Designing a minibinder against a DUF2239 family protein

The site on this DUF2239 family protein from Alphaproteobacteria poses a problem of mixed chemistry. Its mostly helical surface places leucines and aromatic rings close to arginines and aspartates, so a binder must cover nonpolar side chains while leaving charged ones with a partner or with access to water. Every structure and effect described here is a prediction, and none comes from a binding measurement.

Target sequence: MRRLVDEARRADSGQTDRKAAHERTYRLLSGLAGNFPGYEEAIHALFAGADKAFAGRMAVWPPDVRDYALALAQPNLKTEGS

Starting minibinder, 69 residues: MSLEELERKVEKIYKRGKKFAKRAAKRLLKEYGMSPEEVEKIYKIVMEVAEEQIEEVKAKALAEEAAKQ

In silico complex, binder last:
């Protein structure tokens, strides 16, 4: 059954990276942004993979929080240019 | 990815997290009046998240090297 494990790992590889990015971003924001306007909608957009909605909901948050959360939400698959 | 490029990426992630943690801690203490204990918890969360991001980058770089072999 190694093939089944390998297939699951291979098929889930990009999804796992995105999921990990979303979970670490949620852990950050739940600790410091829970009272910010639009927090619940931002979290929903985050897990839905709706990057524009996520950024838009955080537009009125402190810029350093927004910028860091956006960076965390990206999988570490690419350089900044891609 | 070269080893030098990996080291730079890791250092960038760490520095960004540390800078954000310090800046956020200062804001939470001074502007929002949060307790030092809550601020320390936030600082720890930020550093843990940065470390996780670093481990992901290292794992990706290692996987890329293995795929070339």
């Amino acid at each position: 059954m190694r093939r089944l494990v390998d297939e699951a790992r291979r098929a889930d590889s990009g999804q796992t990276d995105r999921k990990a990015a979303h979970e670490r971003t949620y852990r950050l924001l739940s600790g410091l942004a829970g009272n910010f306007p639009g927090y619940e909608e931002a979290i929903h957009a985050l897990f839905a993979g709706a990057d524009k909605a996520f950024a838009g909901r955080m537009a009125v948050w402190p810029p350093d929080v927004r910028d860091y959360a956006l960076a965390l939400a990206q999988p570490n698959l690419k350089t900044e240019g891609s | 990815m070269s080893l030098e490029e990996l080291e730079r990426k890791v250092e960038k992630i760490y520095k960004r997290g540390k800078k954000f943690a310090k800046r956020a801690a200062k804001r939470l203490l001074k502007e929002y009046g949060m307790s030092p204990e809550e601020v320390e918890k936030i600082y720890k969360i930020v550093m843990e998240v940065a470390e996780e991001q670093i481990e992901e980058v290292k794992a990706k770089a290692l996987a890329e090297e293995a795929a070339k072999q």

The binder meets the target with two helices. Each trial makes one or more substitutions in the baseline, meaning the best design so far.

Trial 1 makes F20V in the first helix, and predicted affinity is lower. Binder Phe20 lies against target Leu28, Leu32, Asp64, Val65 and Tyr68, whereas valine reaches only Tyr68. The small side chain probably leaves this largely nonpolar patch underfilled, and a new contact between binder Tyr32 and target Pro62 does not compensate. Phe20 stays.

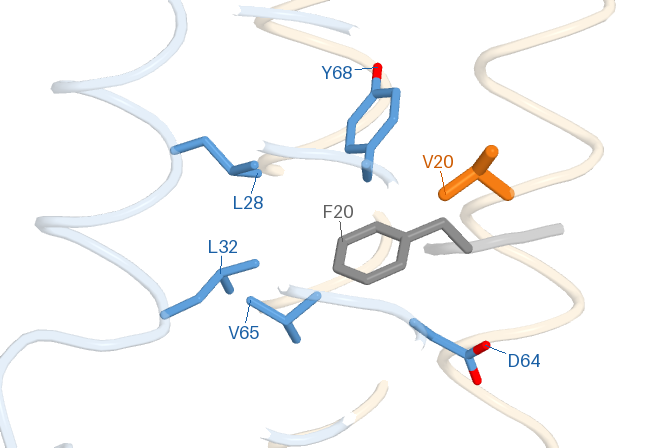
F20V beside target Leu28, Leu32, Asp64, Val65 and Tyr68, with the old side chain in gray, the new one in orange and target residues in blue. In every panel, a dashed line is a polar contact in that particular model; the text follows the consensus of the predictions, so the two can differ.

Trial 2 makes E5D, and computed binding is essentially unchanged. Neither acid at this position early in the binder's first helix keeps a contact with the target, which may be why its length matters little. The substitution is not kept.

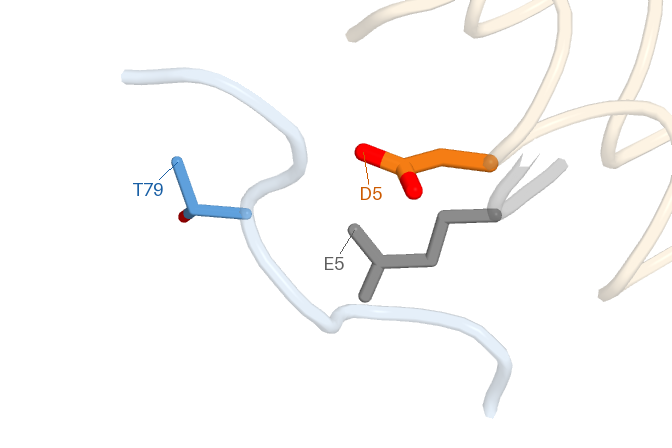
E5D, shown with target Thr79.

Trial 3 pairs F20I with R23K, and the variant is less likely to bind, by the model. It cannot be placed reliably on the target, so its contacts are unknown. In the baseline, binder Arg23 only grazes target Asp64, making loss of the Phe20 ring the likelier cause, although the two effects are not separated. Both substitutions are dropped.

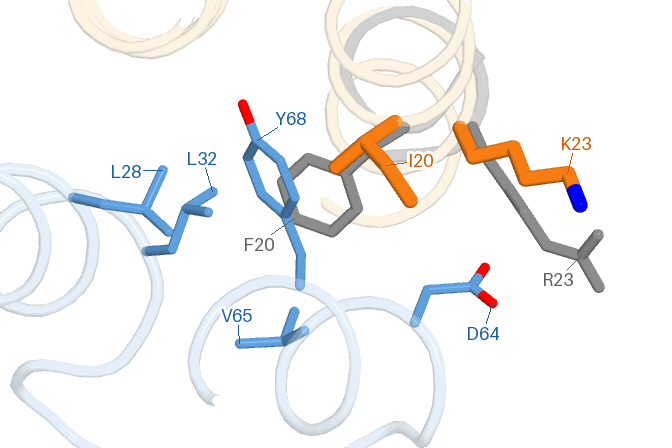
F20I and R23K, shown with target Leu28, Leu32, Asp64, Val65 and Tyr68.

Trial 4 makes E52D in the second helix, with about the same predicted affinity. The shorter acid preserves the salt bridge to target Arg27, and binder Glu48 now pairs with that arginine too. Either acid seems able to reach this long, flexible partner. The baseline is unchanged.

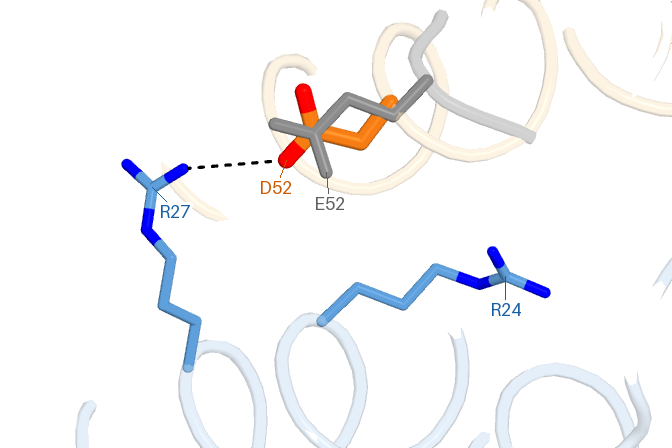
E52D, shown with target Arg24 and Arg27.

Trial 5 combines F20A with E52D and is expected to give a weaker binder. No dependable bound arrangement emerges. Because E52D alone is neutral, the result points to binder Ala20, whose methyl group cannot span the patch between target Leu32 and Tyr68. Neither change is retained.

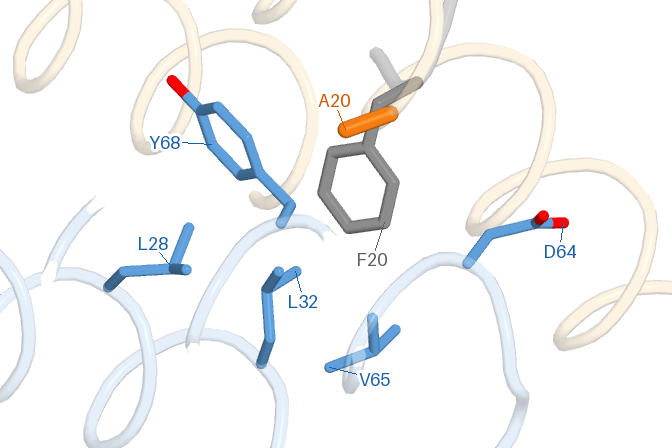
F20A, shown with target Leu28, Leu32, Asp64, Val65 and Tyr68.

Trial 6 introduces E5Q and E52I, and computed binding holds roughly level. Binder position 5 remains out of contact. Binder Ile52 rests against target Arg27 in place of the salt bridge, and binder Val49 adds contacts with target Arg27 and Leu28. Packing against the arginine may offset the lost charge pair. The starting design remains the baseline.

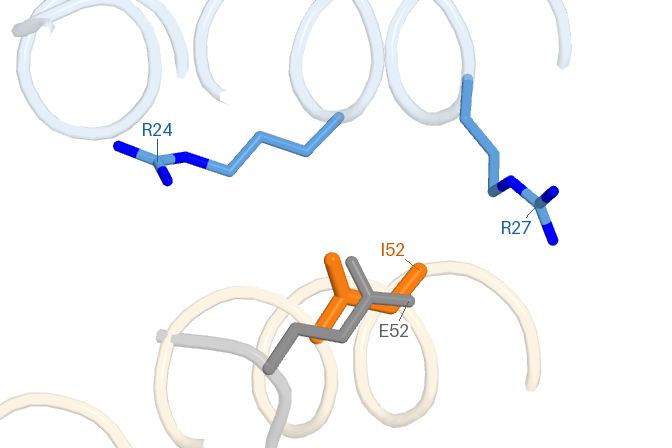
E52I, shown with target Arg24 and Arg27.

Trial 7 makes E56Y, and predicted affinity is higher. Binder Glu56 forms a salt bridge with target Arg24. Tyrosine gives this up to lie against target Ala8, Thr16, Asp17 and Ala20, and hydrogen bonds to both the side chain and backbone of Asp17. The gain plausibly comes from a ring that covers small residues while its hydroxyl offers a polar partner. E56Y enters the baseline.

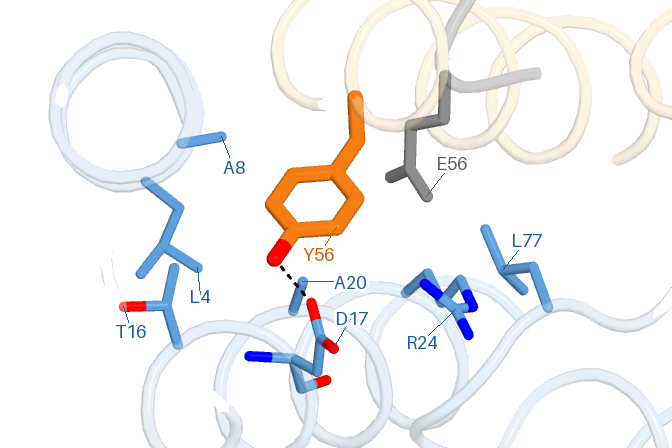
E56Y, shown with target Ala8, Thr16, Asp17, Ala20 and Arg24.

Trial 8 brings together R23I, E52K and A59G, and computed binding goes down sharply. Binder Ile23 meets target Asp64, while binder Gly59 loses the alanine's faint contact with target Val5, Ala8 and Arg9. Binder Lys52 keeps neither the packing nor the salt bridge with target Arg27. Repulsion between lysine and arginine is a reasonable explanation, but glycine may also loosen the helix, and isoleucine is a poor partner for an acid. All three are discarded.

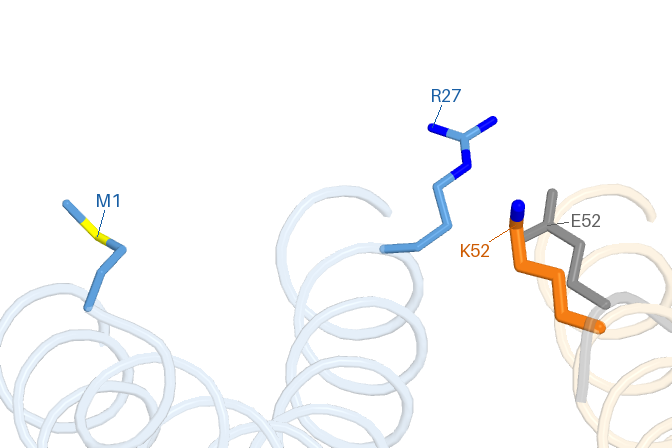
E52K, shown with target Met1 and Arg27.

Trial 9 makes V49K and E52Y, and the design is far less likely to bind, by the model. Binder Val49 sits among target Arg24, Arg27, Leu28 and Leu72 in the baseline, and the variant has no trustworthy placement. Lysine would bring positive charge into a partly nonpolar spot flanked by arginines, just as binder position 52 loses its salt bridge. That mismatch is a likely cause, though it is not isolated, and the baseline stands.

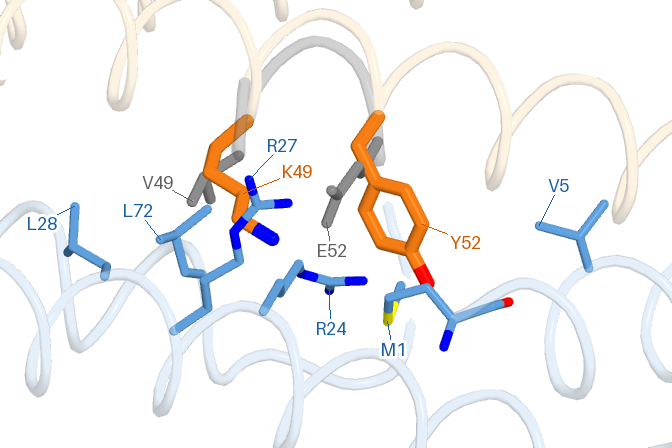
V49K and E52Y laid onto the earlier design's pose, with target Arg24, Arg27, Leu28 and Leu72.

Trial 10 introduces E48W, E52Y and E55Y, and predicted affinity hardly moves. The binder shifts on the target. Its Trp48 leans on target Arg27, its Tyr52 spreads over target Ala20, Glu23, Arg24 and Arg27, and its Tyr55 makes no lasting contact. Aromatic packing appears to balance the lost salt bridges to Arg27. Tolerance of Tyr52 here also casts suspicion on V49K in trial 9. None of the three is kept.

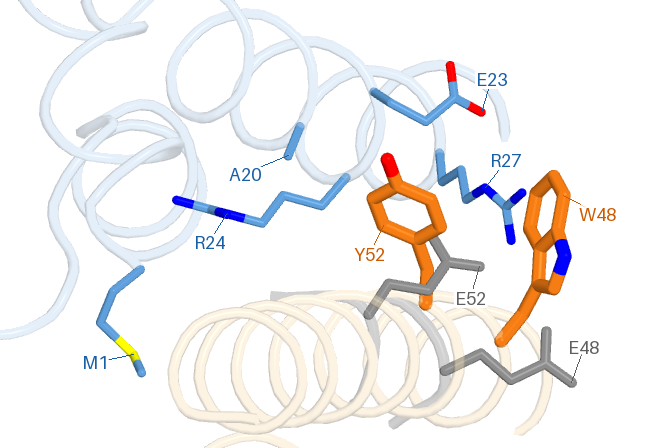
E52Y and E48W, shown with target Ala20, Glu23, Arg24 and Arg27.

Trial 11 makes L28Y, Y32F and E37R, which together are expected to help. None of these binder positions has a persistent contact in the baseline. Now binder Tyr28 lies against target Leu32 and hydrogen bonds to its backbone, while binder Phe32 meets target Phe36 and Pro62. Binder Arg37 stays off the interface. The two rings probably extend coverage of the nonpolar surface, although their separate contributions are unknown. All three substitutions are carried forward.

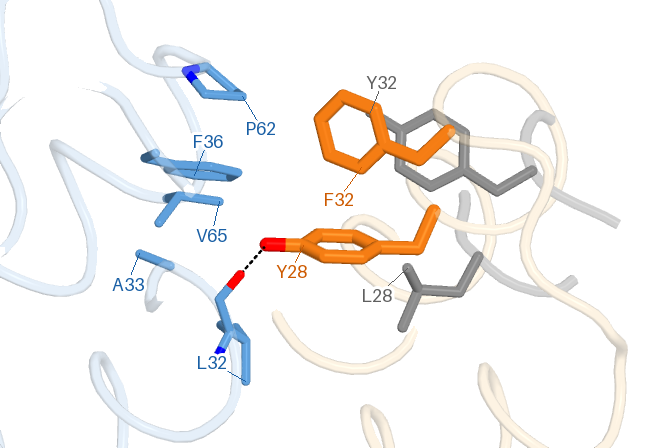
L28Y and Y32F, shown with target Leu32, Ala33, Phe36, Pro62 and Val65.

Trial 12 combines R16L, G17V and A63D, and predicted affinity is much lower. Binder Leu16 keeps the arginine's contact with target Tyr68 and adds target Ala71. Binder Val17, like the glycine, only brushes Tyr68, and binder position 63 remains free. These local contacts do not explain so large a drop. Farther away, binder Tyr28 and Ile45 lose their hold on target Leu32, suggesting that the helices sit differently, perhaps to accommodate the branched valine. The set is rejected.

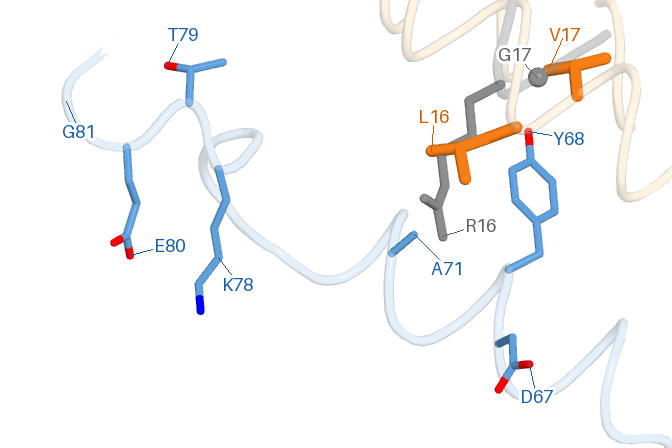
R16L and G17V, shown with target Asp67, Tyr68, Ala71 and Lys78.

Trial 13 pairs E52L with Q53E, and computed binding goes down. Binder Leu52 touches target Arg24 and Arg27 but cannot form the salt bridge, and binder position 53 moves from target Arg24 to Leu72 while staying on target Leu77. Binder Tyr56 also trades its backbone hydrogen bond with target Asp17 for one with target Pro75. Since uncharged residues at binder position 52 are tolerated in earlier trials, the cost may lie in this combined rearrangement. The pair is not adopted.

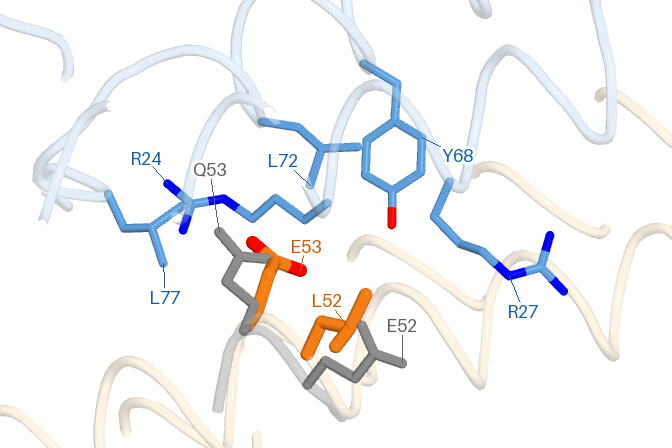
Q53E and E52L, shown with target Arg24, Arg27, Leu72 and Leu77.

Trial 14 makes R16M, E52I and A63K, a combination expected to hurt. Binder Met16 only skims target Tyr68 and Ala71, and binder Ile52 and Lys63 have no stable partner. The salt bridge from position 52 to target Arg27 disappears, as does the packing of binder Tyr28 on target Leu32 and of binder Phe32 on target Phe36. Both sets that replace binder Arg16 thus disturb the same region, though neither isolates that change. The baseline is retained.

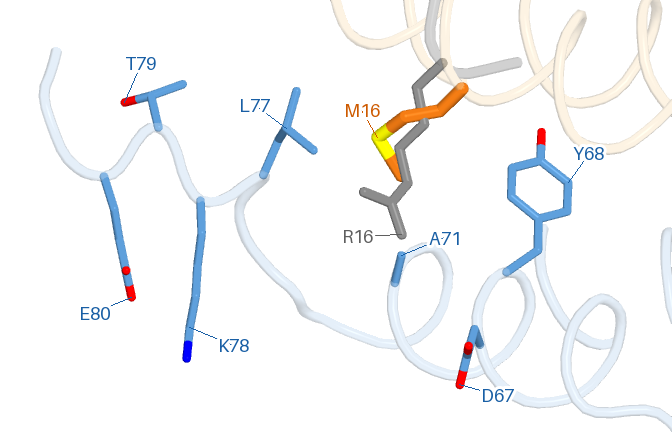
R16M, shown with target Asp67, Tyr68, Ala71 and Leu77.

Trial 15 makes G17A, and the variant is about as likely to bind, by the model. Alanine, like glycine, has only marginal contact with target Tyr68, and binder Val46 gains a contact with target Leu28. There seems to be room for a methyl group but little to gain from it, so Gly17 stays.

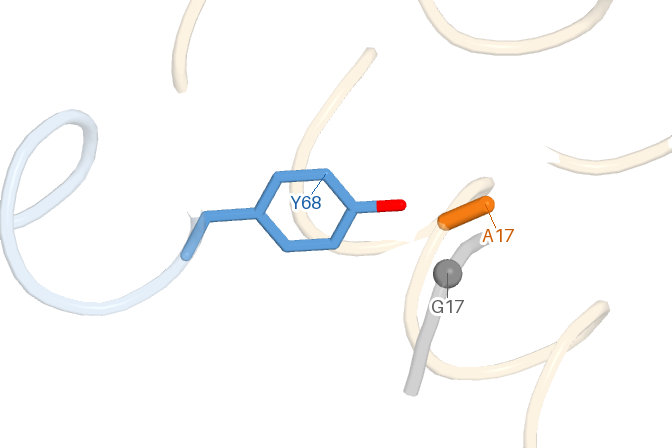
G17A, shown with target Tyr68.

Trial 16 pairs I45L with Q53E, and the result is expected to be a stronger binder. Binder Ile45 contacts target Gly31 and Leu32, whereas leucine, which branches farther from the backbone, contacts target Leu28 and Gly31. Binder Glu53 stays against target Arg24 and leaves target Leu77, and binder Glu52 now touches Arg24 as well. A better nonpolar fit and more negative charge near the arginines could both contribute, although Glu53 forms no salt bridge. Q53E also appears in the unfavorable pair of trial 13, so its own value is uncertain. Both substitutions join the baseline.

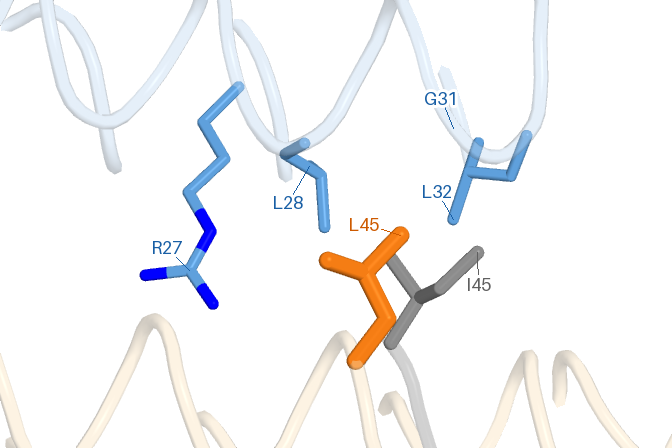
I45L, shown with target Arg27, Leu28, Gly31 and Leu32.

Trial 17 makes F20A and V57E, and predicted affinity is lower. Binder Ala20 retains target Tyr68 but loses target Leu32, Asp64 and Val65, while binder position 57 has no regular contact before or after. As with the other replacements of Phe20, the missing ring is the probable cause, even with the added contacts elsewhere. Neither substitution is kept.

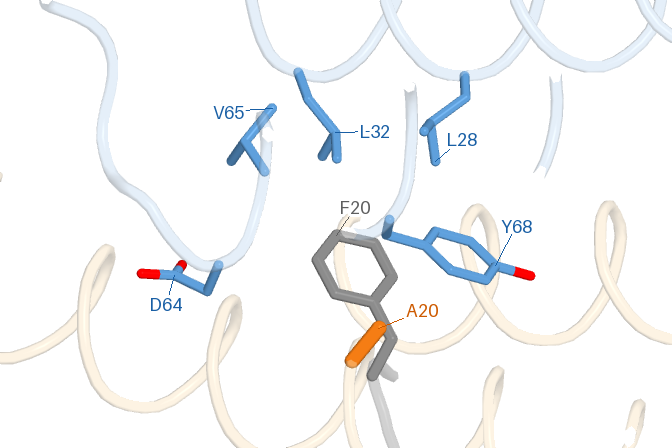
F20A, shown with target Leu28, Leu32, Asp64, Val65 and Tyr68.

The best design overall is that of trial 16, carrying L28Y, Y32F, E37R, I45L, Q53E and E56Y. Its predicted affinity is far higher than that of the starting design, and its interface is modelled with confidence.

Final sequence: MSLEELERKVEKIYKRGKKFAKRAAKRYLKEFGMSPREVEKIYKLVMEVAEEEIEYVKAKALAEEAAKQ

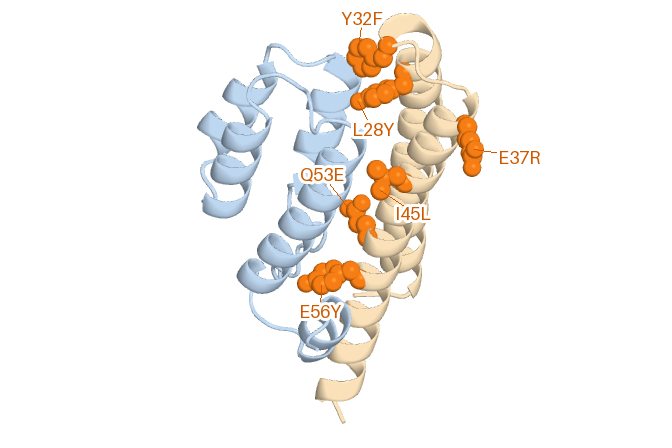
The whole final complex, with the target in pale blue, the binder in pale orange and the side chains that differ from the start as orange spheres.

Against this target, the predictions favor aromatic side chains at both ends of a nonpolar center, with charged partners alongside. On the binder's first helix, position 20 calls for a large ring such as phenylalanine to cover target Leu32, Val65 and Tyr68. Binder Tyr28 and Phe32, favored as part of one set, extend that cover to the backbone of target Leu32 and to target Phe36 and Pro62. Binder Arg16 rests on target Tyr68 and Ala71, and binder Arg27 pairs with target Asp64.

On the second helix, the predictions favor aliphatic residues at binder positions 42, 45, 46 and 49, facing target Leu28, Gly31, Leu32 and Leu72. Tyrosine at binder position 56 is the one gain traced to a single substitution, and it shares target Asp17 with binder Lys60. Glutamates at binder positions 48, 52 and 53 suit target Arg24 and Arg27, although packing can sometimes stand in for the salt bridges. The computed results argue against shrinking binder Phe20 and, less directly, against lysine at binder positions 49 or 52 and against replacing binder Arg16, particularly together with a valine at position 17.